Side-chain changes in a minibinder against a Stenotrophomonas fimbrial protein

The target, a Stenotrophomonas fimbrial protein: MELIHMNKTLIALSAALSLGLAASANAADANIEFKGVINDATCSISVGTGTDTTVNLRTITANNANGTNESTRSTNFQLKLGAIGSTCPTSGVEITFLPAAHKGGKLTNTAVDGAENALLAITHNGKVLNLETDTLDDAGDNSGKYTIDLTARYEKDGADIEAGDFSAVLPIVVAYN

The starting binder: SRELQRRIRRFLRDHPNYDLMIIYLAGPDGDDGEEDERLRREAEERMERVMERMEEIEREREERRR

The binder lays a strand, residues 18 to 26, along the target's Phe166 to Tyr176 strand, pairing backbone to backbone. Its first helix touches target Phe34, Ile38 and Asn39, and its second reaches target Glu94, Leu98 and Pro171. All structures and binding effects here come from computation, not experiment. Below, changed residues are the binder's and their contact partners are the target's.

1. The first design combines p.Arg13Ile, p.Leu20Met and p.Leu25Thr. Arg13 has no steady partner, while on the strand Leu20 touches Ile38 and Leu25 rests against Val55, Leu57 and Leu120. Should these changes be made, predicted recognition of the target will deteriorate sharply. No reliable pose emerges. Polar threonine may suit that greasy pocket poorly, though no change is tested alone.

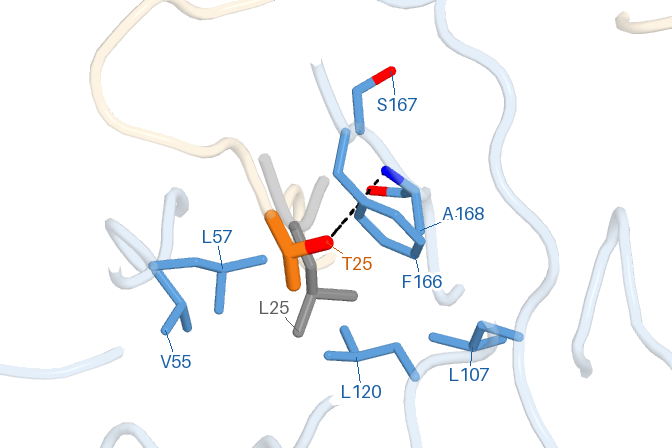
The p.Leu25Thr change near target Val55, Leu57 and Leu120, with the old side chain gray, the new one orange and target residues blue. The close-ups each come from a single predicted structure, whose polar contacts are dashed; the text counts only contacts that most of the models share.

2. Next come p.Pro28Leu and p.Glu42Gln. Loop residue Pro28 touches Thr59, and Glu42 in the second helix grazes Ala100. The computed call: no real difference. Leu28 meets Asp165 and Gln42 hydrogen-bonds to Thr110, but losses elsewhere may offset this. The starting design stays.

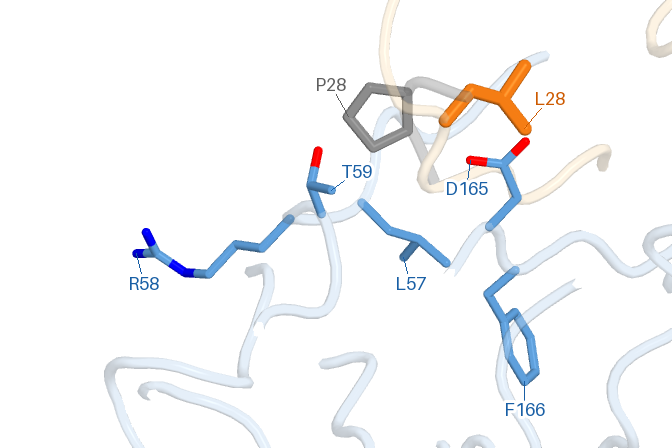
The p.Pro28Leu change near target Thr59 and Asp165.

3. This design pairs p.Met21Arg with p.Leu39Phe. Strand residue Met21 contacts Val37, Ile45, Ser46, Thr53 and Ile172; helical Leu39 contacts Ser167 and Val169. In simulations, the variant is predicted to bind less favorably than the starting design. The pose shifts, Phe39 reaches Phe34, and Arg21 keeps only Ile45 and Ile172, probably poor neighbors for a charge.

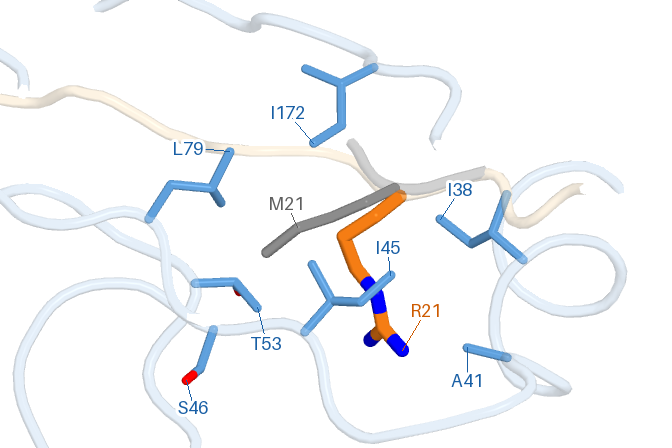
The p.Met21Arg change near target Ile45 and Ile172.

4. In p.Asp19Asn with p.Gly27Asp, strand residue Asp19 starts out hydrogen-bonded to Thr42 and Tyr176, and loop residue Gly27 pairs with Phe166's backbone. Swap these in and the result is a stronger predicted binder. Asn19 retains only its backbone pairing with Val174, while Asp27 sits near the like-charged Asp165, so these contacts do not explain the gain. Both changes carry forward.

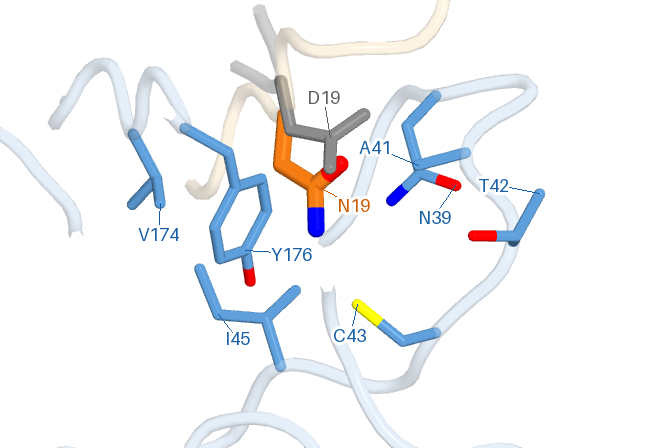
The p.Asp19Asn change near target Thr42, Val174 and Tyr176.

5. Three strand changes follow: p.Leu20Ile, p.Met21Ala and p.Ile23Leu. Leu20 touches Ile38, Met21 lies against Ile45 and Ile172 among others, and Ile23 meets Val47, Leu170 and Ile172. With these made, recognition is expected to improve. In a shifted pose, Ile20 meets Val173, Ala21 still reaches both isoleucines, and Leu23 trades Val47 for Thr53. The reshaped nonpolar surface may seat the strand better. All three carry forward.

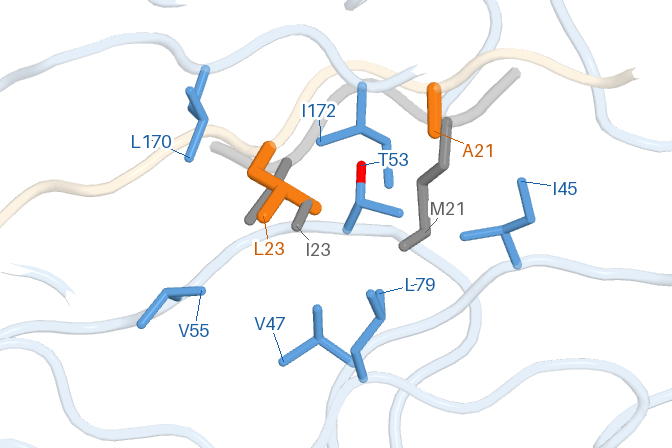
The p.Met21Ala and p.Ile23Leu changes near target Ile45, Leu170 and Ile172.

6. Now take p.Leu25Val, p.Asp31Arg and p.Asp36Glu. Leu25 occupies its pocket, while Asp31 in the loop and Asp36 in the second helix lack steady partners. The modelled call: level with the best design so far, which stays. Val25 keeps leucine's contacts, suggesting that a smaller hydrophobe fits. Arg31 hydrogen-bonds to Asn56, but binder Arg64 loses its salt bridge to Glu94.

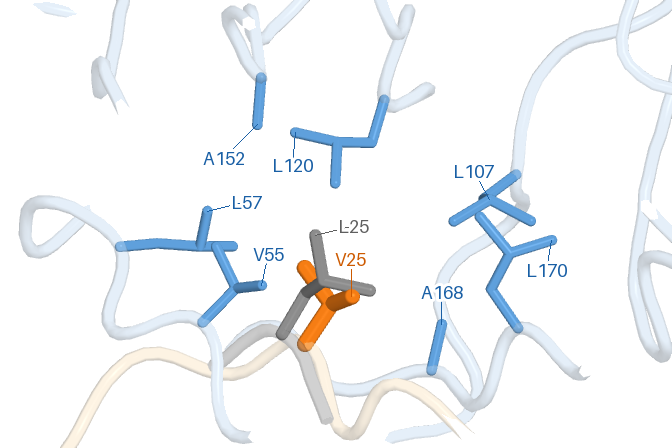
The p.Leu25Val change near target Val55, Leu57 and Leu120.

7. This design makes p.Asn19Pro, p.Ile22Val and p.Leu23Ile along the strand. Asn19 pairs with Val174, Ile22 touches Pro171, and Leu23 pairs with Leu170. In simulations, it is predicted to bind far less favorably than the best design so far, and its placement is uncertain. Proline is the likeliest cause, since it lacks the backbone NH used in strand pairing.

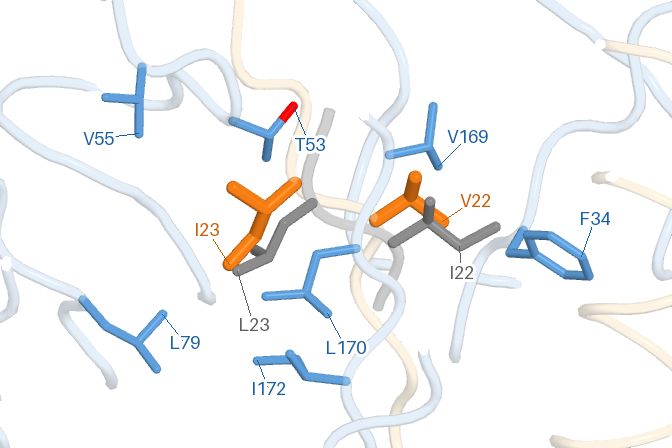
The p.Leu23Ile and p.Ile22Val changes near target Phe34, Leu170 and Ile172.

8. In the second helix, p.Val50Ala and p.Ile57Arg replace residues lying against Leu98 and Pro171, and against Thr96 and Val173, respectively. Swap them in and the binder is predicted to be much weaker. The pose moves, Ala50 loses Pro171, and Arg57 gives up its packing for a salt bridge to Glu94. That bridge apparently cannot replace the nonpolar contacts.

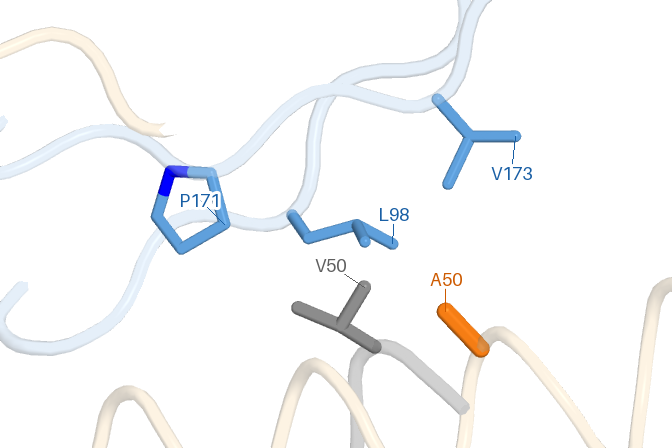
The p.Val50Ala change near target Leu98, Pro171 and Val173.

9. Next are p.His15Gln, p.Ala21Ser and p.Met54Leu. Loop residue His15 brushes Asn39, Ala21 touches Ile45 and Ile172, and helical Met54 touches Val173. Should these be made, computed recognition will fall steeply. Ser21 and Leu54 keep the same partners, but the pose shifts and binder Asn17 loses contacts with Tyr176. A hydroxyl between isoleucines may be costly, though the contacts leave the cause open.

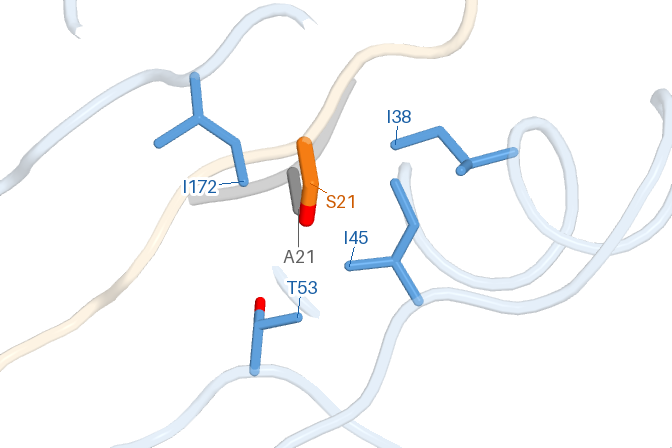
The p.Ala21Ser change near target Ile45 and Ile172.

10. Two loop changes, p.Pro16Phe and p.Gly30Arg, replace a proline that skims Asn39 and Thr42 and a glycine that skims Asp165. The predicted call: far worse. No dependable pose is found. With so little contact at stake, altered loop shape is a plausible cause.

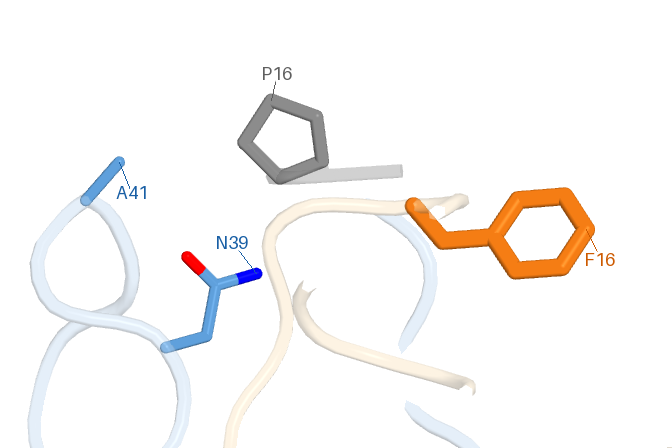
The p.Pro16Phe change near target Asn39 and Ala41, with the variant laid onto the earlier design's pose.

11. The first helix receives p.Arg2Glu and p.Leu12Asp. Arg2 grazes Ala23 and Asn26, while Leu12 leans on Ile38. In simulations, this variant's computed binding is much less favorable than that of the best design so far. The binder shifts, Glu2 has no steady partner, and Asp12 hardly reaches Ile38, probably because a carboxylate is a poor match for it.

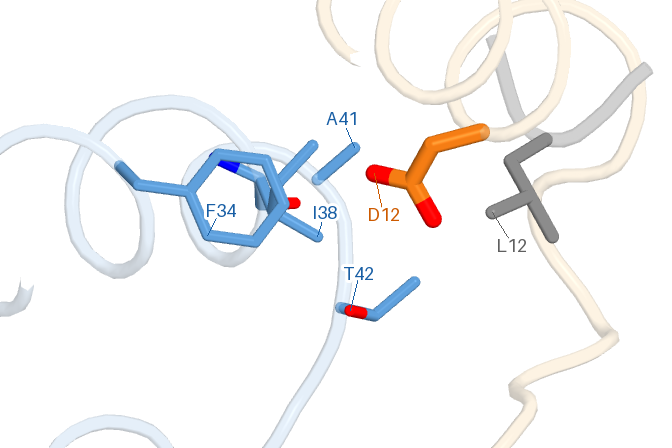
The p.Leu12Asp change near target Ile38 and Ala41.

12. On the strand, p.Ile22Thr and p.Tyr24Leu replace residues touching Pro171 and Val169, respectively, and both touching Ser18. Swap them in and modelled binding stays about the same. Thr22 adds backbone pairing with Phe34; Leu24 loses tyrosine's packing but still pairs with Thr53 and Val55. The backbone may matter most here. Neither change is kept.

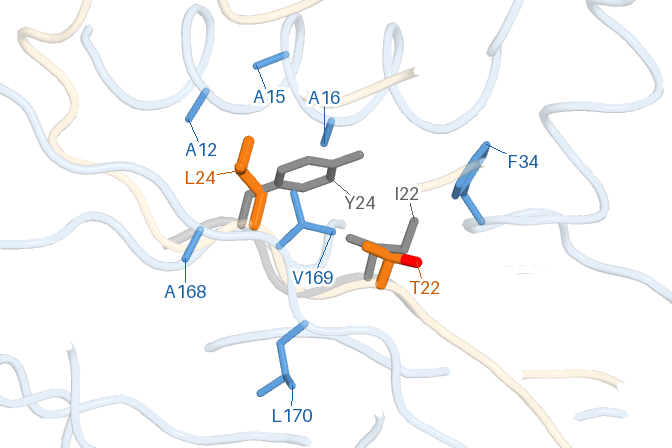
The p.Tyr24Leu and p.Ile22Thr changes near target Phe34 and Val169.

13. This design combines p.Leu25Ile, in the pocket of Val55, Leu57 and Leu120, with p.Gly30Asn, at the fringe near Asp165. Should both be made, predicted recognition will improve. Ile25 trades Leu120 for packing against Ala168, and Asn30 just brushes Lys8. Binder Ile20 and Ile22 regain backbone pairing with Ile38 and Gly36. Isoleucine's preference for strands may help, though its effect is not isolated. Both carry forward.

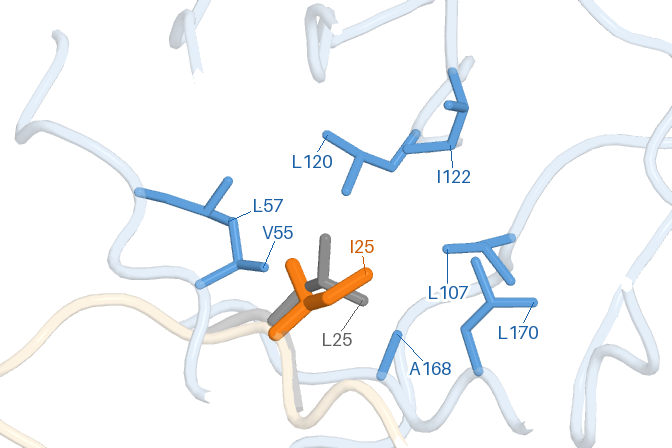
The p.Leu25Ile change near target Val55, Leu57 and Ala168.

14. With p.Tyr18Ser and p.Ile57Thr, the residues replaced are a strand tyrosine against Ala175 and a helical isoleucine against Thr96. The computed call: much worse. The complex has no trustworthy pose. Both changes remove hydrophobic bulk, which may undermine the interface or the binder's fold.

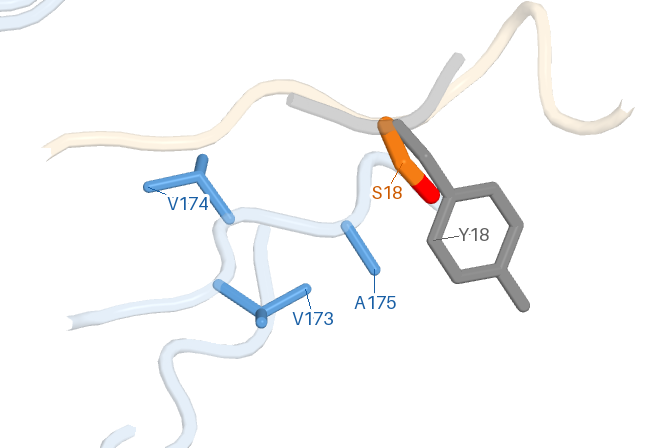
The p.Tyr18Ser change near target Val173, Val174 and Ala175.

15. Here the changes are p.Ile22Gln, p.Arg38Lys and p.Ile57Tyr. Ile22 contacts Phe34 and Gly36; in the second helix, Arg38 hydrogen-bonds to Thr110's backbone and Ile57 touches Thr96. In simulations, the variant is predicted to bind far less favorably than the best design so far. The pose shifts, Gln22 loses its pairing with Gly36, Lys38 loses Thr110, and Tyr57 finds no steady partner. Each loss could contribute.

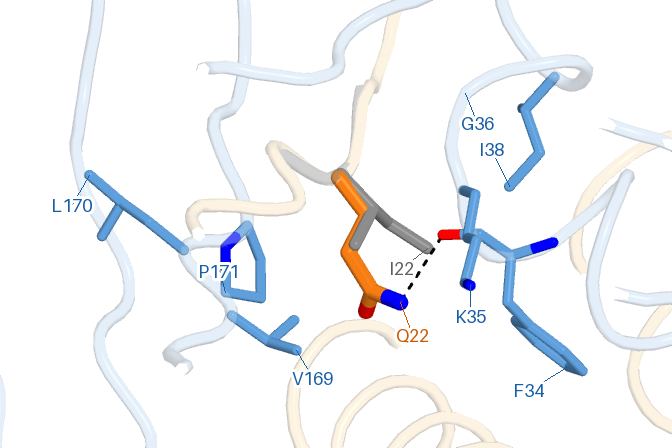
The p.Ile22Gln change near target Phe34, Gly36 and Val169.

Design 13 is the best overall, with a confidently modelled interface and far better predicted binding than the start. It carries p.Asp19Asn, p.Leu20Ile, p.Met21Ala, p.Ile23Leu, p.Leu25Ile, p.Gly27Asp and p.Gly30Asn.

Its sequence: SRELQRRIRRFLRDHPNYNIAILYIADPDNDDGEEDERLRREAEERMERVMERMEEIEREREERRR

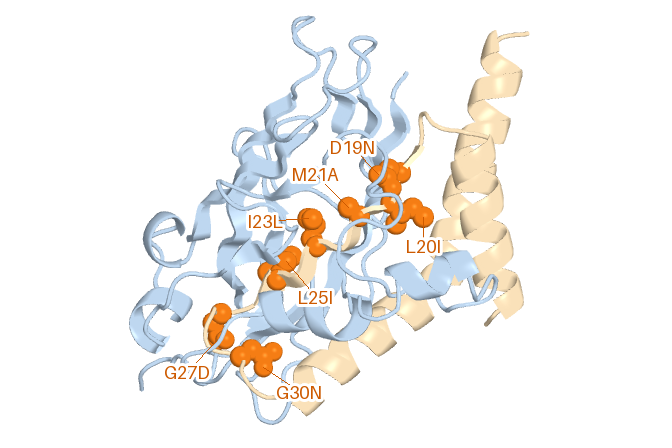
The whole final complex, with the target pale blue, the binder pale orange and side chains that differ from the start as orange spheres.

For this target, the predictions favor an unbroken binder strand paired with target Phe166 to Tyr176. They favor asparagine at binder position 19, small nonpolar alanine at 21 against target Ile45 and Ile172, and aliphatic residues at 20, 23 and 25, the last facing target Val55 and Leu57. Binder positions 22 and 24 appear to accept some variation. Around the strand, they favor keeping the binder's Leu12, Tyr18, Val50 and Ile57 for packing and Arg38 for its bond to target Thr110.

The predictions disfavor proline in the strand, polar or charged residues at binder positions 12, 21 or 25, any tested replacement of Ile57, and the loop pair Phe16 and Arg30. Because changes always come in groups, these preferences remain inferences.